# Shaping a minibinder against a DUF6966 protein

The target is a DUF6966 domain-containing protein from Pseudomonadota.

Target sequence: MNLKDIDLTLKRMIELLRGVGGGRVVGWAAALEGVREDFHSDPKYASSKLVSMYGGMGSLSDLVLYSGGQALVVENNEFDMLRSRLYKLVKS

Starting binder sequence: MKIKMKGNIASVALDENSRKEIRVIFLEDGTVAVKLIDEENGRSDLVAYGYSLESLAENPEIVIEAAKERGWENVKEDVKKFLKELKKALQ

Computed backbone of the complex, before any changes:
Amino acid sequence: MNLKDIDLTLKRMIELLRGVGGGRVVGWAAALEGVREDFHSDPKYASSKLVSMYGGMGSLSDLVLYSGGQALVVENNEFDMLRSRLYKLVKS
Amino acid sequence: MKIKMKGNIASVALDENSRKEIRVIFLEDGTVAVKLIDEENGRSDLVAYGYSLESLAENPEIVIEAAKERGWENVKEDVKKFLKELKKALQ
Repeated sequence: MNLKDIDLTLKRMIELLRGVGGGRVVGWAAALEGVREDFHSDPKYASSKLVSMYGGMGSLSDLVLYSGGQALVVENNEFDMLRSRLYKLVKS
Repeated sequence: MKIKMKGNIASVALDENSRKEIRVIFLEDGTVAVKLIDEENGRSDLVAYGYSLESLAENPEIVIEAAKERGWENVKEDVKKFLKELKKALQ
């Protein structure tokens, strides 16, 4: 498990969420920041916690980034790629 | 076809073993976003946006083609049925 790549991927995801803003998105940014901190102290726990955030309706997988009532295509494409990369890094 | 609803999200599972799902997310502006979910691989791809549910149901090829590009097989009728049934359920 490449902890440095995981950290950088989480960092970029958090930056995207905070750049978009809004209450729901900020809540997800805070949750990912908590996972990022946990990776420093307990990587196995952090991995399990992160993977659990991908499952189910209303999870991280269902997040759509939008502003002014319109989907932010570039931001969603990057976030979707980062989310998939993060999963592969954690499950490898 | 079993459509699951939670909050602003409608979902259908295409293959329980592969954990592939189509999700329609109702946005605050009255449009829908469509995501293709591959839980086995941690993928959640936004493949359609800016449609009303009605217009999306009339143009299912947008979702069908995105699924084909990702190697999802035999999805055409499932996509059509999902969107039609979802539109009917919300009238």

All structures and outcomes here are computed predictions, and none has been tested by experiment.

## The binder's sheet and loops

Trial 1: What do the binder mutations E39V and N41Y do?

Result: Computed binding holds about level, and the starting binder remains the working design. Both loop positions only graze the target, near its Y87, before and after. The new side chains probably bury too little surface to matter.

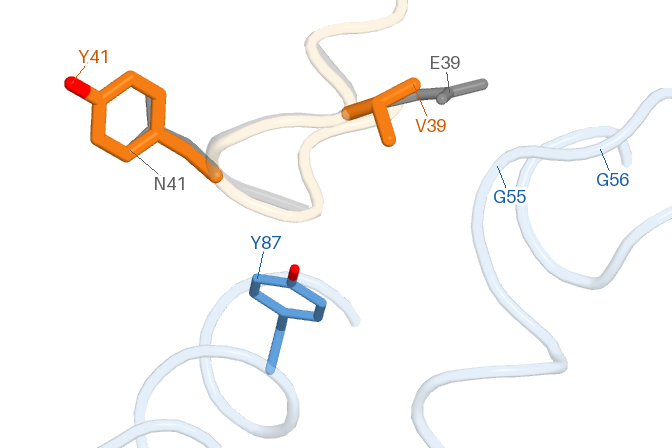
E39V and N41Y near target G55, G56 and Y87, with old side chains in gray, new ones in orange and target residues in blue. The close-ups each come from a single predicted structure, whose polar contacts are dashed; only those that persist from model to model count as bonds in the text.

Trial 2: How does the binder fare with R23F and E39L?

Result: Computed binding goes down. Binder R23 forms a salt bridge with target D62, lies against target M57 and hydrogen-bonds to the backbone of target G56. The variant cannot be placed reliably, but phenylalanine can make neither polar link, a likelier cause than the peripheral E39L.

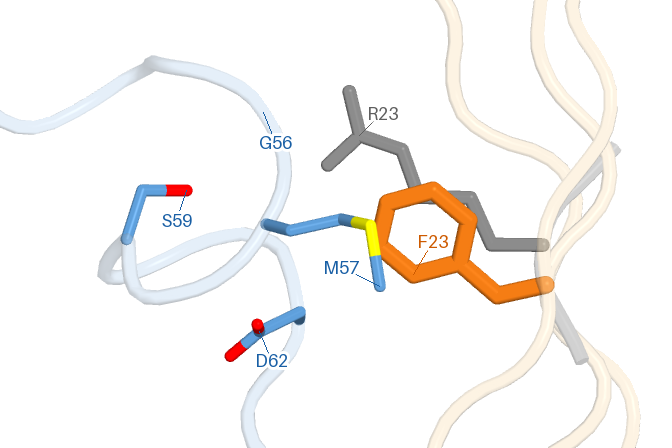
R23F with target G56, M57, S59 and D62.

Trial 3: What follows from D29L and K35V?

Result: Computed binding goes down sharply. Binder K35 hydrogen-bonds to the backbone of target S61 and L63 and pairs with target D80, while binder D29 rests on target G69. The variant's pose is uncertain, though a short, nonpolar valine could not reproduce the lysine's bonds.

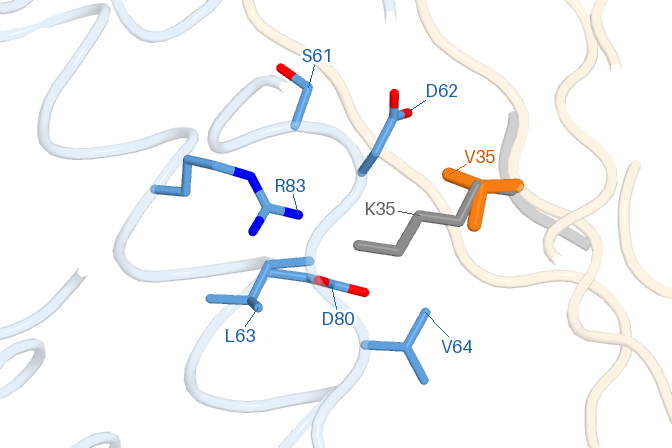
K35V, laid onto the earlier design's pose, with target S61, L63, D80 and R83.

Trial 4: What about K6W, K35F and N41M together?

Result: Computed binding goes down, and no dependable pose emerges. Besides removing the amine of binder K35, this set removes that of binder K6, which bonds to the backbone of target M57. Either loss could contribute.

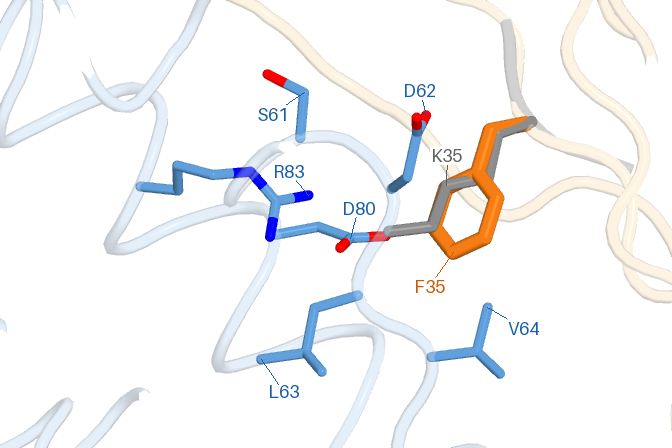
K35F, overlaid on the earlier design's pose, with target S61, D62, L63 and D80.

Trial 5: Do M5Q and L27M make a difference?

Result: Computed binding is essentially unchanged, so neither is kept. Binder position 5 only brushes target M57 either way. Methionine at 27 covers target V64 and Y66 as leucine does, suggesting that either hydrophobic chain serves, although binder A33 loses touch with target V64.

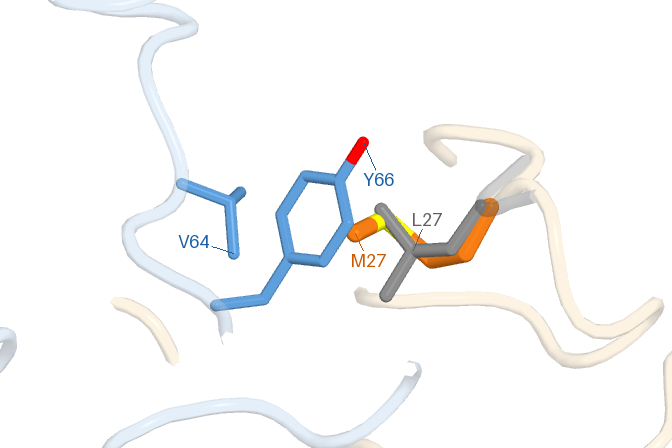
L27M beside target V64 and Y66.

Trial 6: What happens with K4G, M5G and R43E?

Result: Computed binding goes down. Binder K4 and M5 only skim target M57, as binder R43 does target S84, and the variant has no trustworthy pose, so contacts do not explain the drop. Adjacent glycines may loosen the binder's first strand.

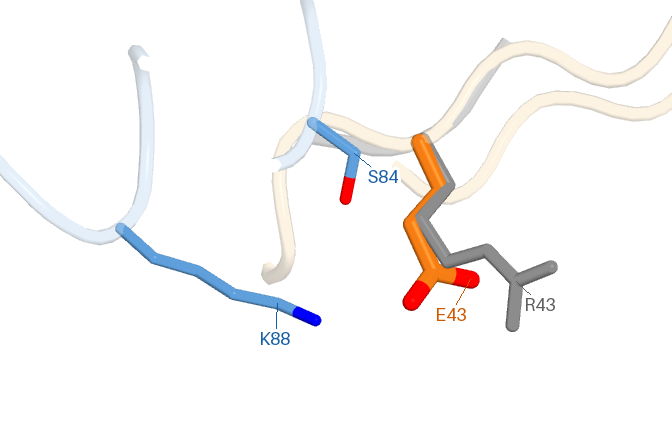
R43E near target S84 and K88.

## The target loop around Y66

Trial 7: Where do Y49R and Y51T lead?

Result: Computed binding goes up by a wide margin, and this becomes the working design. Binder Y49 lies on target A71 and V73, whereas arginine hydrogen-bonds to the backbone of target A71. Binder E28 and D29 also gain contacts with target Y66, and binder L46 with target V64, suggesting a closer fit along this loop. Binder position 51 makes no lasting contact, but an indirect contribution is possible.

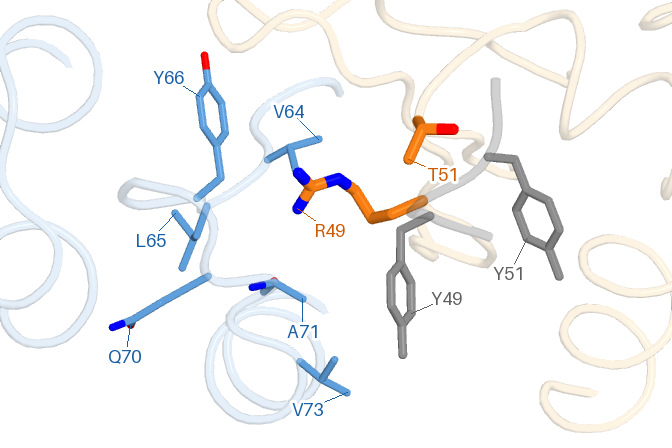
Y49R and Y51T with target V64, Y66, A71 and V73.

Trial 8: What is the effect of R49F, E65K and K76A?

Result: Computed binding goes up, and all three mutations join the working design. Phenylalanine gives up the hydrogen bond to nestle against target V64, Y66, G69, Q70 and A71, and binder T31 now meets target G69. Burial of the nonpolar ring is the likeliest reason, since the other mutations sit on binder helices without steady target contact, but it is not tested alone.

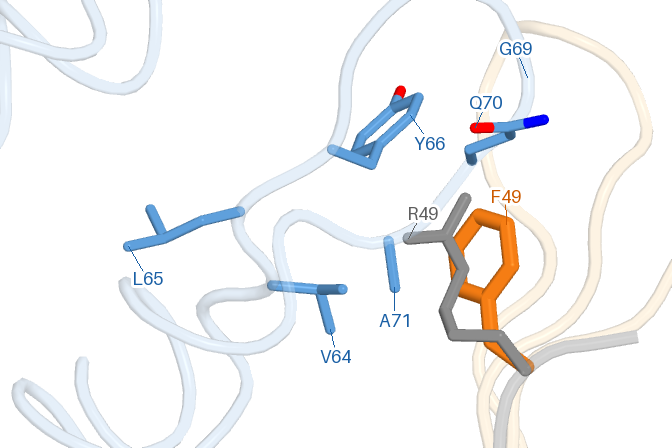
R49F with target V64, Y66, G69, Q70 and A71.

## Across the target face, from M57 to R83

Trial 9: How do K4R, S44P and R70F play out?

Result: Computed binding goes down steeply. Binder S44 hydrogen-bonds to target S61 and R83, while binder R70 bonds to target N77 and forms a salt bridge with target D80. All these links vanish: proline has neither a hydroxyl nor a backbone NH, and phenylalanine has no charge. Binder position 4 stays marginal, so the other two mutations are the main suspects.

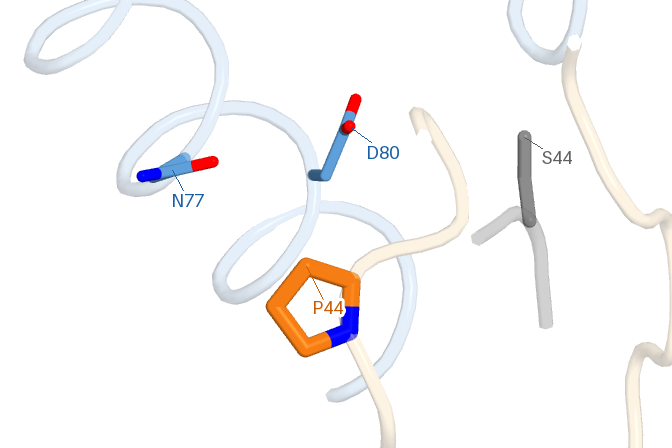
S44P near target N77 and D80, with the old binder laid onto the new pose.

Trial 10: What comes of R23K with F49W?

Result: Computed binding goes down a long way. Lysine keeps the salt bridge to target D62 but loses arginine's contacts with target G56 and M57. Tryptophan sits on target A71 and V73 instead of reaching target V64 and Y66, perhaps because it is too bulky. Binder R70 also loses its salt bridge to target D80, while binder K35 gains one.

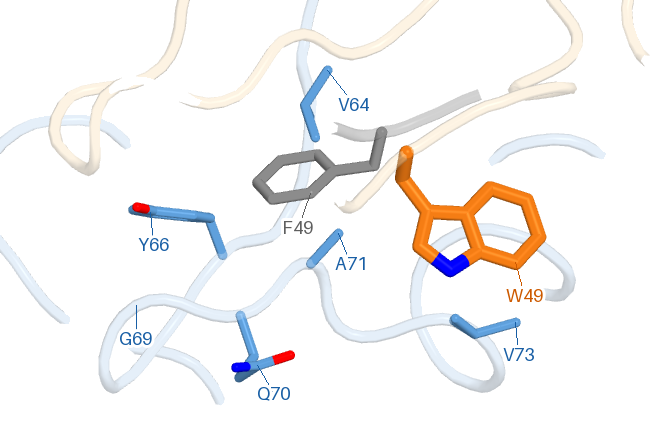
F49W with target V64, Y66, A71 and V73.

Trial 11: What if the binder takes K6R, E40Q and D45S?

Result: Computed binding goes down sharply. Arginine holds target M57 as lysine does, binder position 40 stays peripheral, and D45S removes a negative charge near the acidic target D80. These contacts do not account for the fall, though elsewhere binder D29 leaves target Y66 and binder T31 leaves target G69.

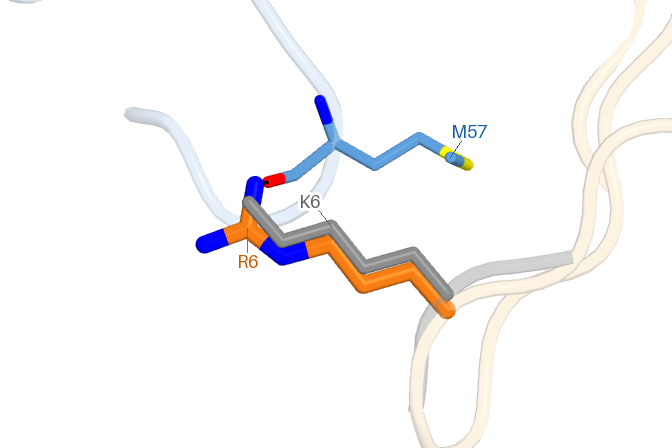
K6R beside target M57.

Trial 12: How does the design respond to I9V, L27V and K35F?

Result: Computed binding goes down heavily. The shorter valines reach less, with binder position 9 losing target D62 and position 27 losing target V64. Phenylalanine at 35 leans on target D62 and V64 but cannot bond to the backbone of target S61 and L63. Thinner packing and lost hydrogen bonds may both contribute.

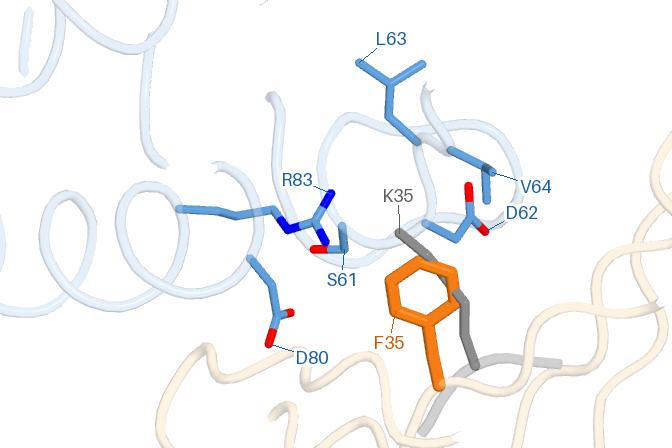
K35F with target S61, D62, L63 and V64.

Trial 13: What do K6Q and F49Y bring?

Result: Computed binding goes down by a large amount. Glutamine still touches target M57 but drops the bond to its backbone. Tyrosine shifts to target A71 and V73, as in the starting binder. Its hydroxyl may be hard to accommodate where phenylalanine sits, beside target V64 and Y66.

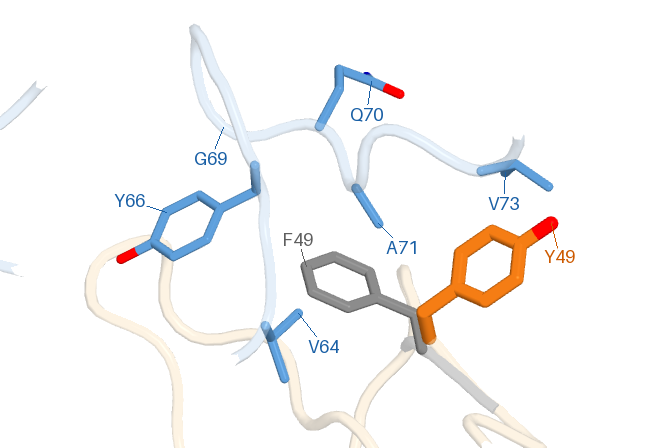
F49Y with target V64, Y66, A71 and V73.

Trial 14: What about E40A and D45H?

Result: Computed binding goes down. Alanine, like the glutamate it replaces, hardly reaches target Y87, and histidine only grazes target D80, so the contacts offer no clear cause. As in trial 11, relieving the apparent repulsion at binder position 45 brings no gain when binder E40 changes too.

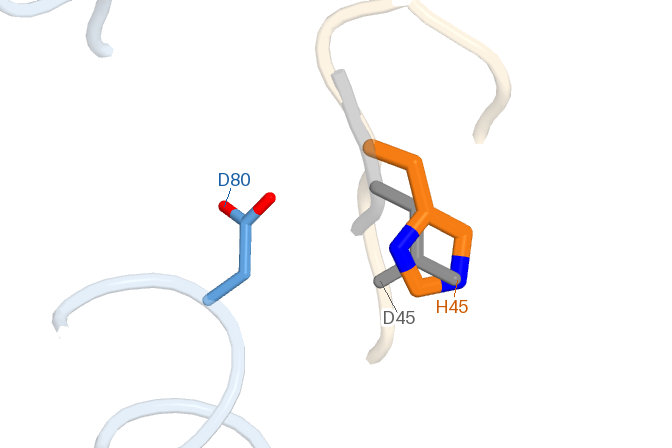
D45H beside target D80.

Trial 15: Where do I25V, G42P and F49H take the design?

Result: Computed binding goes down markedly. Histidine settles on target A71 and V73, and may be too polar for phenylalanine's site. Binder position 25 trades target D62 for V64, and the proline meets target S84 and K88 but could strain its own strand, so the cause may be shared.

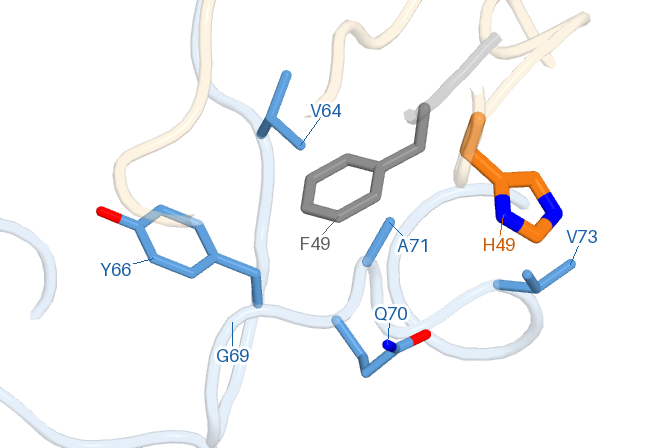
F49H with target V64, Y66, A71 and V73.

Trial 16: What happens when K35Y is paired with R70L?

Result: Computed binding goes down. Tyrosine hydrogen-bonds to target D80 and R83 in place of lysine's bonds to the backbone of target S61 and L63. Leucine abandons arginine's links to target N77 and D80. The tyrosine's new bonds and packing apparently fall short of covering these losses.

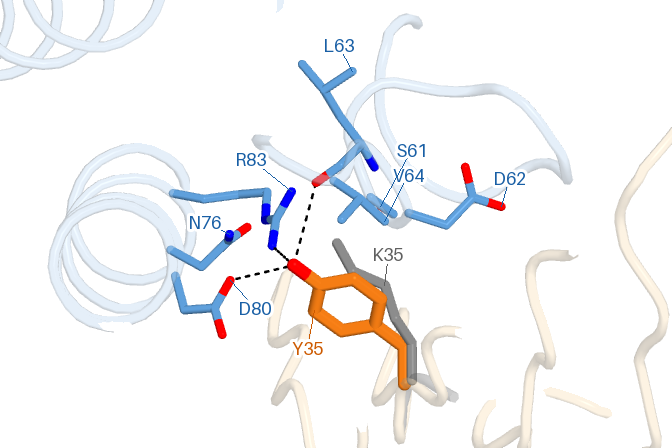
K35Y with target S61, L63, D80 and R83.

Trial 17: How do K4E, S44P and L46I fare?

Result: Computed binding goes down steeply, and the variant cannot be positioned with confidence. In the working design, binder S44 bonds to target S61 and R83, while binder L46 lies against target V64 and N76 and bonds through its backbone to target D80. S44P features in a large drop for the second time, which suggests that proline disrupts this strand, though it is never tried alone.

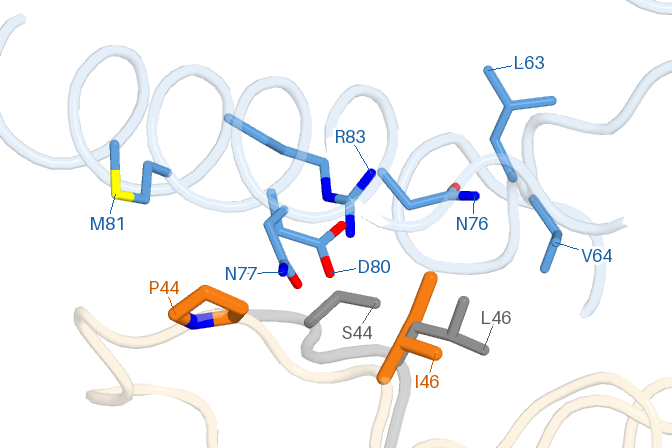
L46I and S44P with target V64, N76, D80 and R83.

## The rim near target G69

Trial 18: What is the effect of E21P and T31S?

Result: Computed binding goes up, and both mutations enter the working design. Binder position 21 has no lasting target contact, and serine at 31 touches target G69 less than threonine does, so local contacts do not explain the gain. Proline may stiffen its loop. Elsewhere, binder K4 and S11 close on target M57 and binder K35 pairs with target D80, while binder R23 and S44 lose hydrogen bonding to target G56 and R83 respectively through their side chains, and binder L27 leaves target V64.

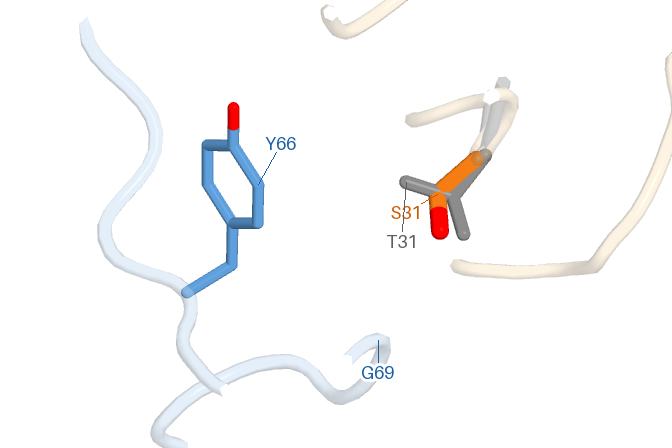
T31S near target Y66 and G69.

## The whole interface

The best design is that of trial 18, with predicted binding far above the start. It carries E21P, T31S, Y49F, Y51T, E65K and K76A.

Final binder sequence: MKIKMKGNIASVALDENSRKPIRVIFLEDGSVAVKLIDEENGRSDLVAFGTSLESLAENPEIVIKAAKERGWENVAEDVKKFLKELKKALQ

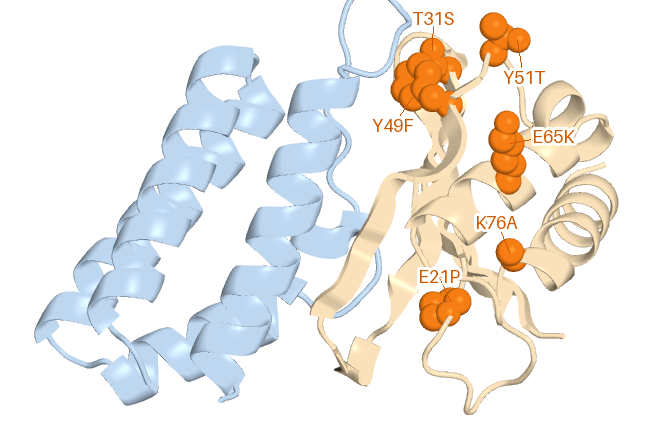
The final complex, with the target in pale blue, the binder in pale orange and side chains that differ from the start as orange spheres.

What does this target want from a binder? Every trial combines mutations, so preferences at single positions are inferences. At the target loop from V64 to A71, the predictions favor phenylalanine at binder position 49, supported by nonpolar packing from binder L27, A33 and L46. Tyrosine, tryptophan and histidine at 49 all shift toward target V73, whereas methionine appears tolerated at 27.

Elsewhere the predictions favor long, positively charged side chains: binder K6 at the backbone of target M57, binder R23 at target D62, binder K35 at target S61, L63 and D80, and binder R70 at target N77 and D80. They also favor keeping binder I9 against target M57 and D62, and the small, hydrogen-bonding binder S44 against target S61 and R83.

The binder changes to avoid, judging by computed binding, are aromatic or nonpolar replacements for those basic residues, proline at 44, paired glycines in the first strand, and shorter side chains at 9 and 27. Replacing binder E40 and D45 together is also disfavored, however dispensable their contacts look.